Design review of a minibinder against a DUF4082 domain-containing protein from Cytophagales

The binder covers a patch of strands and adjoining loops on this Cytophagales DUF4082 domain-containing protein. The surface offers an exposed strand edge, several nonpolar side chains, an arginine and a pair of glutamates. All structures here, and all gains, losses and ties in binding, are computed estimates rather than measurements.

Target sequence, which may be one domain of the protein: MISATGCGLFEDDPDPAQPAITPALQLESELNLLATSVNTGLTIEYGYEFEPLVEGTIKSFIVNMPAGDTYRVTLWDSEKQEMLISLNIDASRDVTTNSQEINYRVYPNRNYTVSVYTEHWKRYNYQNNETFFPRIIGDIRMVRYAENTNAASSSIDLMLFPNEYSNSIMQGIVDIEFIPQN

Starting binder, 73 residues: EDDAPPDDDERRYTIEFLVRDGDRERPVRGSIYLPKDLSPSTVRRYVKQFLEDLLRILRRRGMEVLALTLSRN

Computed backbone of the complex, before any changes:
Amino acid sequence: MISATGCGLFEDDPDPAQPAITPALQLESELNLLATSVNTGLTIEYGYEFEPLVEGTIKSFIVNMPAGDTYRVTLWDSEKQEMLISLNIDASRDVTTNSQEINYRVYPNRNYTVSVYTEHWKRYNYQNNETFFPRIIGDIRMVRYAENTNAASSSIDLMLFPNEYSNSIMQGIVDIEFIPQN
Amino acid sequence: EDDAPPDDDERRYTIEFLVRDGDRERPVRGSIYLPKDLSPSTVRRYVKQFLEDLLRILRRRGMEVLALTLSRN
């Protein structure tokens, strides 16, 4: 009797997969921004502040860098200005887009910042001084651009929280891959 | 050290600053790589925006710009 298990009878269609949210990459696509390679000759900490609208998991950090290097990426609690998780992503190969799984749980009604420490970045180019923030992308509210231009040390103990803000600057080479729990 | 050369479909624009950093003078060099098919006015706007980014960083680090040179290779 091959139908004894009956598992196929209880399962009609699989549930659709929950798509991942990559806010900075998706915003770049929505705005049709030209991203170009720069080397500033000055290492800074930069990224963006965001609020999840629902509970979920940051599955990975994403870097889309113009040069092979080791990139420090950090998630911060924005309210406390404290590091939550920080790690190095090695992009020394010819592949310029890299991700690193972190599987870090995040919550609504809390602001976080994701940032990268580098002098090699992709700069978005735009026609005028537009306002890019705040903006909702899927279940993520992108709150504002954030940088720390005085971040001159590679030492983790000397990391500076990116507390210099703009609604009109966008840099698109650090991102998260967010999976909503619901 | 020298920046990477541009790809065949790109031009590199370089801004070189001479800055006073404390009691020393030293160069700071930044480069932006732009597609060759951009109009001259678009190139000027993007290079100006990049220059403004570099000046913001230098100012916040307390560096005084003594001279600057823009070049294209």
């Amino acid at each position: 009797m091959i139908s004894a298990t009956g598992c196929g009878l209880f399962e009609d269609d699989p549930d659709p997969a929950q798509p991942a949210i990559t806010p900075a990459l998706q915003l770049e696509s929505e705005l049709n921004l030209l991203a170009t390679s720069v080397n500033t000759g000055l290492t800074i900490e930069y990224g963006y502040e965001f609020e999840p609208l629902v509970e979920g998991t940051i599955k990975s950090f994403i870097v889309n860098m113009p040069a092979g290097d080791t990139y420090r990426v950090t998630l911060w609690d924005s309210e406390k200005q404290e590091m939550l998780i920080s790690l190095n992503i090695d992009a020394s190969r010819d592949v310029t887009t890299n991700s690193q799984e972190i599987n870090y749980r995040v919550y609504p009604n809390r602001n976080y910042t994701v940032s990268v420490y580098t002098e090699h970045w992709k700069r978005y180019n735009y026609q005028n001084n537009e306002t890019f923030f705040p903006r909702i992308i899927g279940d993520i509210r992108m709150v504002r651009y954030a940088e720390n231009t005085n971040a001159a040390s590679s030492s983790i103990d000397l990391m500076l929280f990116p507390n210099e803000y703009s609604n009109s600057i966008m840099q698109g080479i650090v991102d998260i891959e967010f999976i909503p729990q619901n | 050290e020298d920046d990477a050369p541009p790809d065949d479909d790109e031009r590199r624009y370089t801004i070189e600053f001479l800055v006073r950093d404390g009691d020393r003078e030293r160069p700071v060099r930044g480069s932006i790589y732009l597609p060759k098919d951009l109009s001259p006015s678009t190139v000027r706007r993007y290079v100006k925006q990049f220059l403004e980014d570099l000046l913001r960083i230098l100012r916040r680090r307390g560096m005084e710009v003594l001279a600057l040179t823009l070049s294209r290779n």

In the starting model, S31 and Y33 of the binder's second strand form backbone hydrogen bonds with target N39 and S37. The binder's first helix sets F50, L54, I57 and L58 against a surface that includes target V38, T40, L42 and I44. Binder D53 forms a salt bridge with target R123, and binder R56 and R60 engage the acidic pair, target E147 and E164. Each variant is compared with its parent, the best design up to that point.

1. R29L with Q49I is expected to weaken binding. Binder position 29 only grazes the target as either residue. On the helix, Q49 rests against target Y126 and hydrogen-bonds to its backbone, with a further backbone hydrogen bond to target R123. Isoleucine trades these for nonpolar contact with R123, which binder F50 stops touching, while binder D53 gains contact with target W121. The lost hydrogen bonds are a plausible cause, though this variant cannot separate the two mutations.

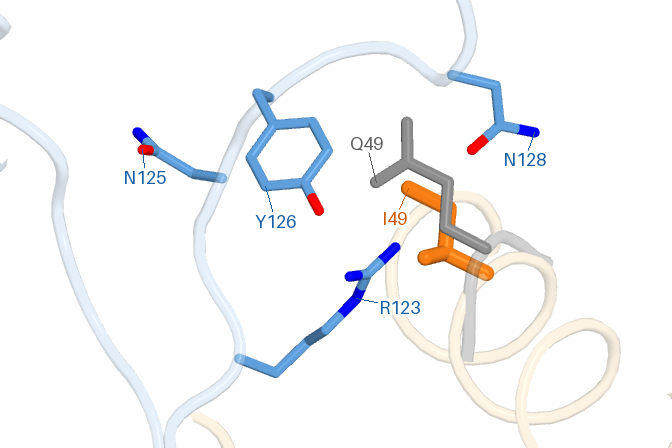
Binder Q49I near target R123, N125, Y126 and N128, with the old side chain gray, the new one orange and target residues blue. These views use one predicted model apiece and draw its polar contacts as dashes; a bond that most other predictions lack is treated as absent in the text.

2. Introduced into this binder, Y46R with R56E is a large predicted setback for binding. In the parent's helix, Y46 lies against target L34 and N125, and R56 pairs with target E147. The variant cannot be placed reliably on the target, so its contacts are unknown. Losing an aromatic surface and putting an acid near E147 could both contribute.

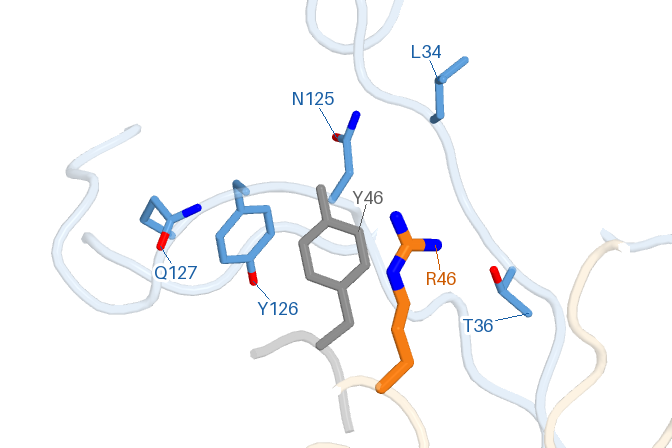
Binder Y46R with target L34, T36, N125, Y126 and Q127.

3. The binder is altered by L34F and R56L. Its modelled grip on the target is thereby greatly loosened. Binder L34, on the second strand, originally touches target T36, and phenylalanine may be too bulky there. Leucine at 56 has no charge to offer target E147. Again the model settles on no trustworthy arrangement, so both explanations remain conjecture.

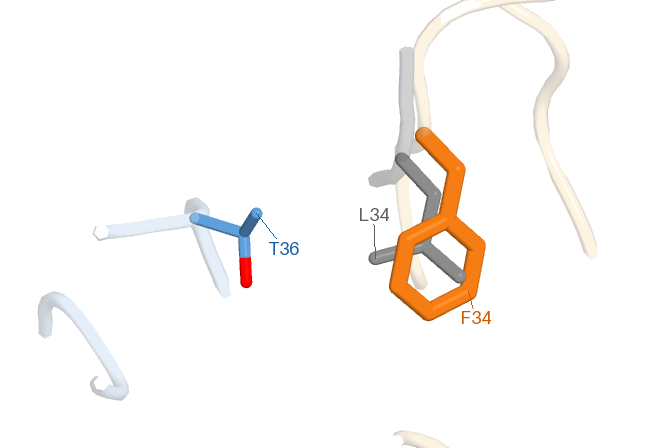
Binder L34F beside target T36, with the variant laid onto the parent's pose.

4. The prediction for Y46S with L54N is reduced affinity. Serine gives up the tyrosine's contacts with target L34 and N125, and asparagine exchanges packing on target T40 for a hydrogen bond to target N39. The binder shifts: its R26 and R29 find new hydrogen bonds, but its D3 and S31 lose theirs to N39, and its I32 leaves target V38. The new polar contacts apparently fail to compensate.

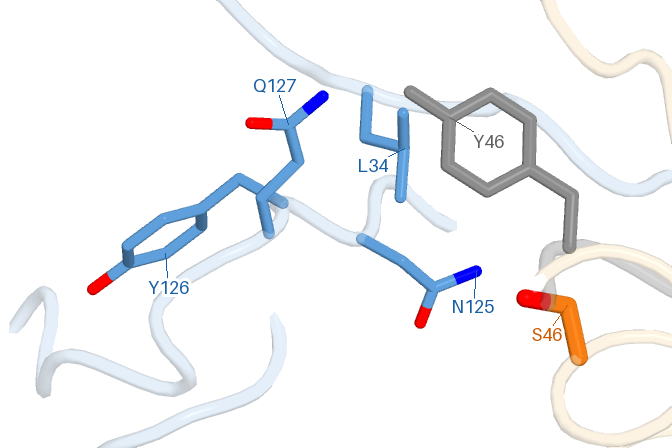
Binder Y46S with target L34, N125, Y126 and Q127.

5. G30Y with Y46L is expected to weaken binding. Where the strand glycine hardly meets the target, tyrosine lies against target T40 and L42. However, binder V28 loses L42, and binder D3 and S31 lose their hydrogen bonds to target N39, suggesting that the ring disturbs the strand pairing. Leucine at 46 keeps target N125 but not target L34, so either mutation may be responsible.

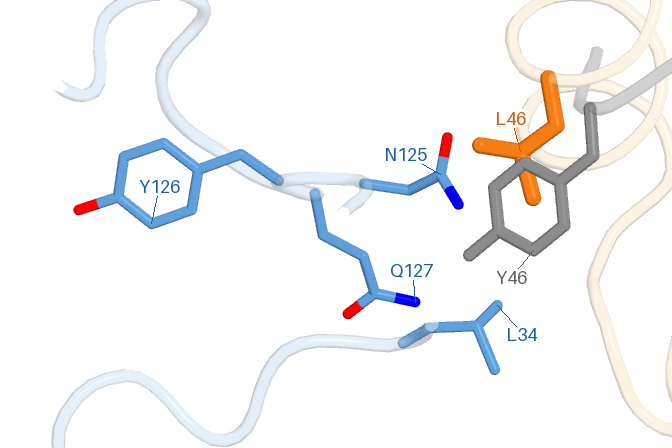
Binder Y46L with target L34, N125, Y126 and Q127.

6. Introduced together into the helix, F50H and L54N are a computed setback for binding. F50 packs against target V38 and R123, whereas histidine only brushes the surface. Asparagine at 54 hydrogen-bonds to the backbone of target T40 and touches target T40 and L42. Binder Y46 also gains contacts, while binder R61 leaves L42. A reasonable inference is that this face of the helix needs nonpolar bulk more than added hydrogen bonds.

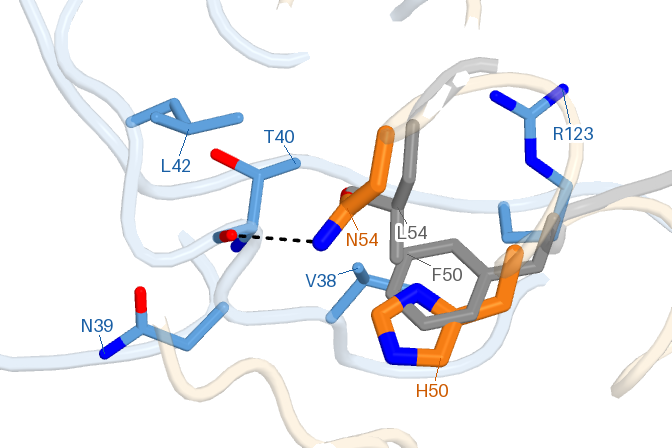
Binder F50H and L54N with target V38, N39, T40, L42 and R123.

7. The binder is altered by R56E alone, and its predicted grip loosens. The salt bridge to target E147 disappears, and the glutamate finds no lasting partner. Binder F50 also loses target R123, and binder I57 loses target I44. A positive charge appears to suit this spot beside a target acid. The loss is smaller than in variant 2, which implies that Y46R adds harm there.

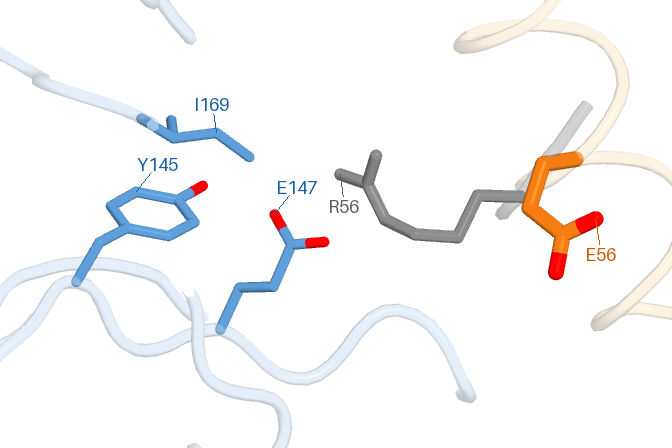
Binder R56E with target Y145, E147 and I169.

8. The prediction for R29L alone is essentially unchanged affinity. Both side chains merely skim target N39, T40 and G41. Binder R60 loses its salt bridge to target E147 and its packing on target T149 at no evident cost. This points to Q49I as the likelier source of the loss in variant 1. The starting design remains the parent.

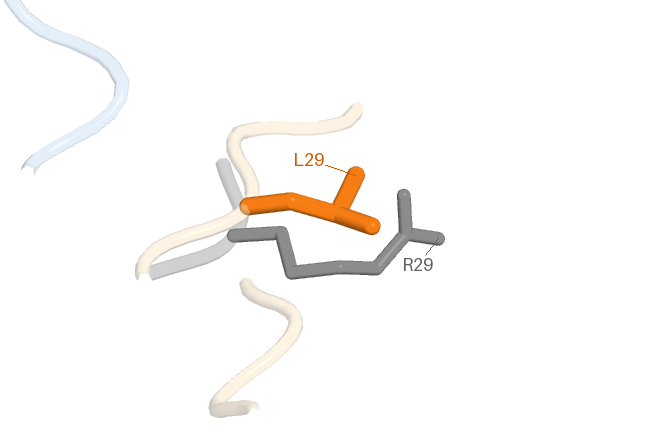
Binder R29L, with no target residue close enough to be drawn.

9. D3E with S31M is expected to leave binding about as it is. In the binder's N-terminal loop, glutamate loses the hydrogen bond that D3 makes to target N39. Methionine at 31 keeps the backbone bond to N39, which needs no particular side chain, and adds packing against it. The two effects may be small or may cancel. Neither mutation is kept.

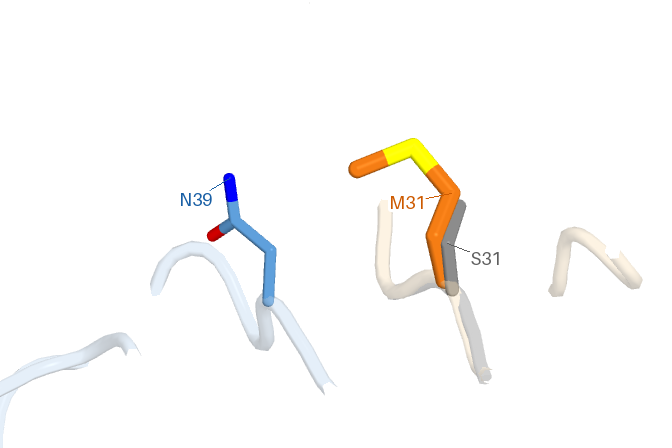
Binder S31M beside target N39.

10. Introduced into this binder, G30A is a large predicted improvement for binding. Glycine makes only glancing contact with target N39 and T40, while alanine's methyl group settles against T40 with no other contact lost. It probably fills a small gap, and may also steady the strand, since alanine is less flexible than glycine. The tyrosine of variant 5 reaches T40 too, but may be too large for the space. G30A is carried forward in the new parent.

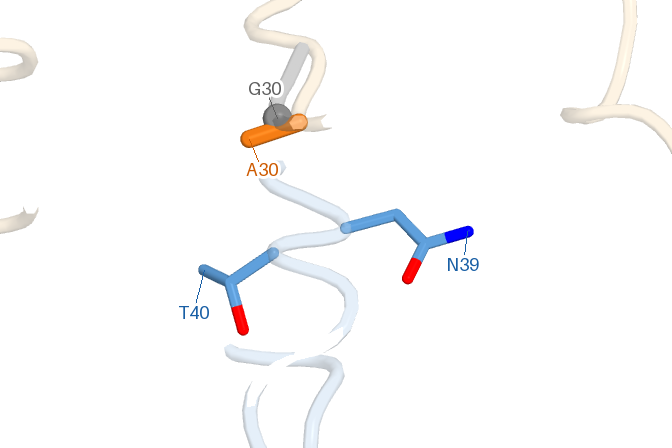
Binder G30A with target N39 and T40.

11. The binder is altered by Q49Y and F50D. Its computed hold on the target is thereby much weakened. Tyrosine touches target R123 and hydrogen-bonds to target N129, replacing glutamine's bonds to target R123 and Y126. F50 spans target V38, T40 and R123 in this parent, but aspartate scarcely reaches the surface and forms no salt bridge with the arginine. Losing the ring is a likely cause, consistent with variant 6, although neither mutation is isolated.

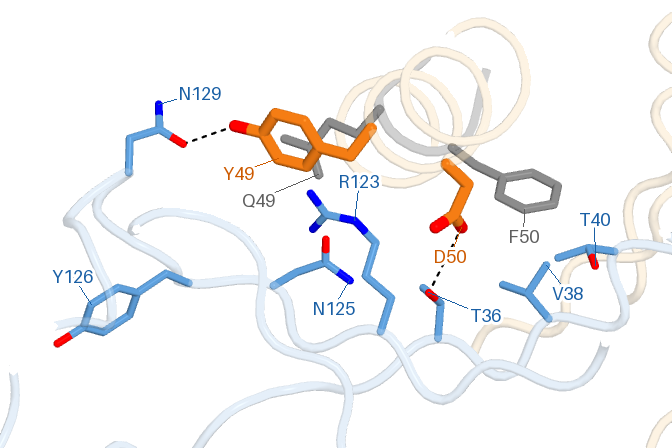
Binder Q49Y and F50D with target T36, V38, T40, R123, N125, Y126 and N129.

12. D3P is predicted to be neutral for affinity. Proline gives up the loop's hydrogen bond to target N39 and makes no stable contact in its place. As in variant 9, that bond seems dispensable, perhaps because water readily replaces a hydrogen bond made from a terminal loop. The parent keeps D3.

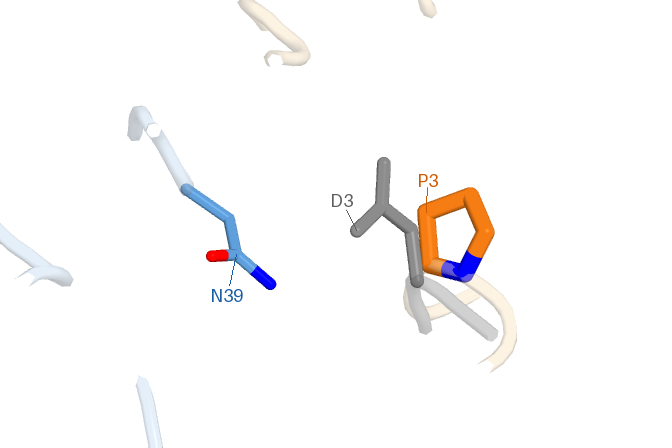
Binder D3P beside target N39.

13. L58I is expected to weaken binding. Both side chains rest on target L42 from the helix, and the only contact lost is between binder F50 and target T40. Isoleucine branches closer to the backbone and favors helices less than leucine does, which might alter how the helix sits. The contacts themselves explain little.

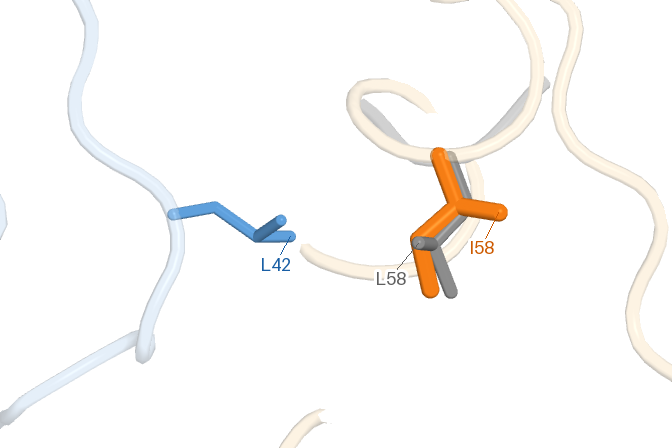
Binder L58I beside target L42.

14. Introduced into this binder, D53E with R61F is a major setback for modelled binding. Glutamate preserves the salt bridge to target R123. Phenylalanine lies against target L42, I44 and T149, but cannot reproduce arginine's hydrogen bonds to the backbone of target T43 and T149. Binder D3, F50 and I57 also lose contact with target N39, T40 and L42, respectively. The missing arginine bonds are a likely cause, but the longer acid may contribute.

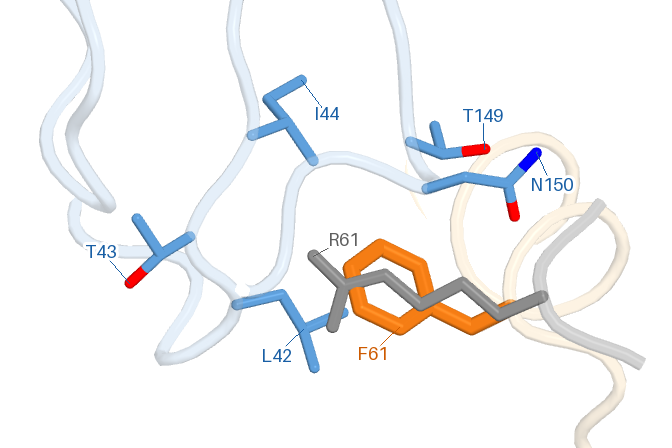
Binder R61F with target L42, T43, I44, T149 and N150.

15. The binder is altered by I57L, and its predicted grip loosens sharply. At this helix position, isoleucine and leucine both touch target L42, I44, W121 and T149, and no contact changes elsewhere. The two isomers differ in shape, but the contacts do not account for the loss.

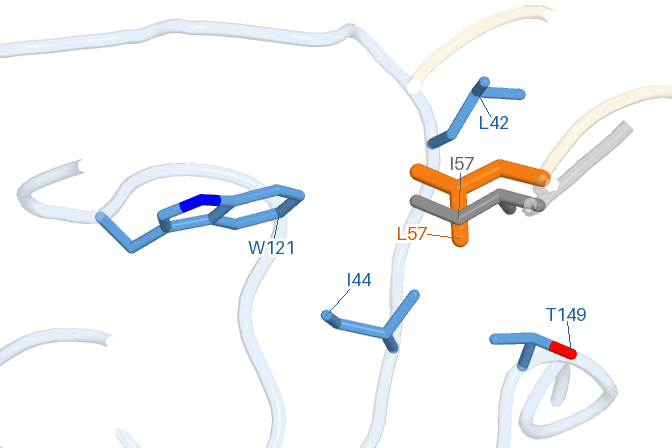
Binder I57L with target L42, I44, W121 and T149.

16. The prediction for P5K is little change in affinity. Neither proline nor lysine keeps any steady contact with the target from this loop position, which probably explains why added charge and flexibility make no clear difference. The mutation is not carried forward.

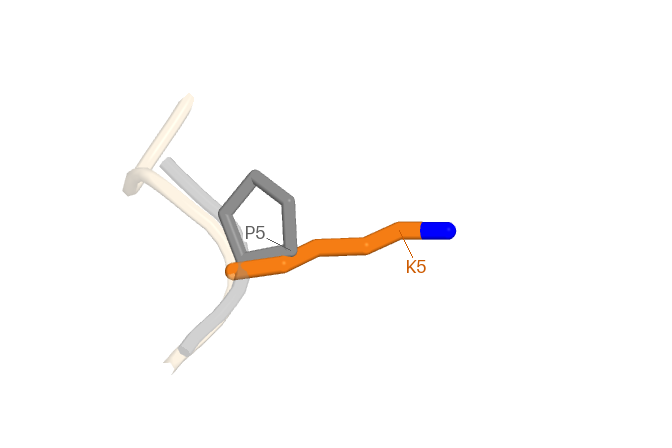
Binder P5K, with no target residue close enough to be drawn.

17. A4I with I57L is expected to improve binding. In the binder's loop, A4 only grazes target R93, whereas isoleucine nestles against target N39, A67 and H120. Leucine at 57 keeps target I44 and T149 but leaves target L42 and W121. Binder D3 loses its bond to N39, and binder P35 loses contact with target L34. Since this variant differs from variant 15 only by A4I, the gain can be traced to that mutation, probably through its new packing. A4I is untested alongside I57, so whether leucine helps or hinders here is unknown. Both mutations are kept.

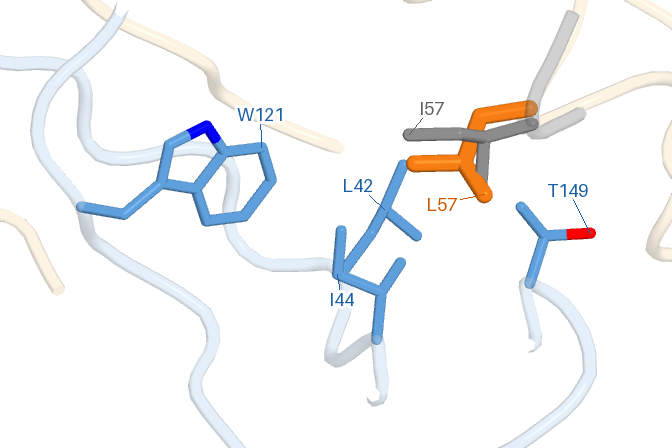
Binder I57L, in the variant carrying A4I, with target L42, I44, W121 and T149.

The best design overall is variant 17, which carries A4I, G30A and I57L. Its interface is modelled with confidence, and it is predicted to bind far better than the starting design.

Final sequence: EDDIPPDDDERRYTIEFLVRDGDRERPVRASIYLPKDLSPSTVRRYVKQFLEDLLRLLRRRGMEVLALTLSRN

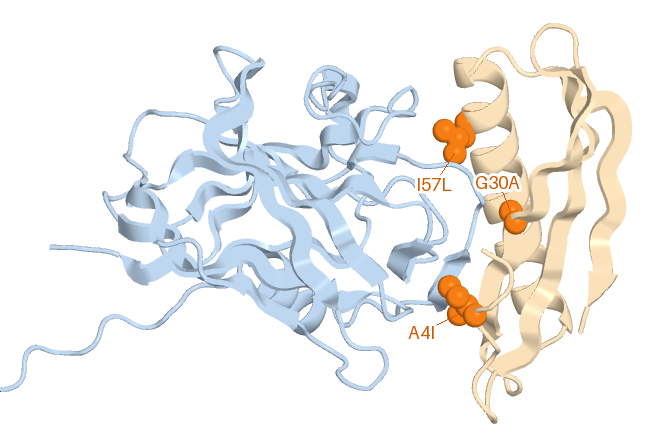
The whole final complex, with the target pale blue, the binder pale orange and the side chains that differ from the start as orange spheres.

The predictions favor a binder that pairs a strand with target S37 and N39 through the backbone of binder positions 31 and 33, flanked by nonpolar side chains at 28, 32 and 34. Alanine at binder position 30, against target T40, gives the clearest single gain. Isoleucine at binder position 4 extends the interface to target A67 and H120, while positions 3, 5, 29 and 31 tolerate the substitutions tried.

On the binder's helix, the predictions favor a nonpolar center with polar partners around it. That means aromatic residues at 46 and 50, leucine at 54 and 58, and an aliphatic side chain at 57. Around these, Q49 and R61 hydrogen-bond to the target's backbone, D53 pairs with target R123, and R56 and R60 pair with target E147 and E164. The preferences at 46, 49, 50, 54 and 61 rest on paired mutations and are less certain, and the charges at 53 and 60 are never removed.

The changes to avoid, by these predictions, are an acid at binder position 56, polar replacements at 50 and 54, and probably large rings at 30 and 34 or the loss of the hydrogen bonds from 49 and 61. Even exchanging leucine and isoleucine at 57 or 58 needs checking in context, because either swap alone lowers predicted binding while keeping that residue's contacts.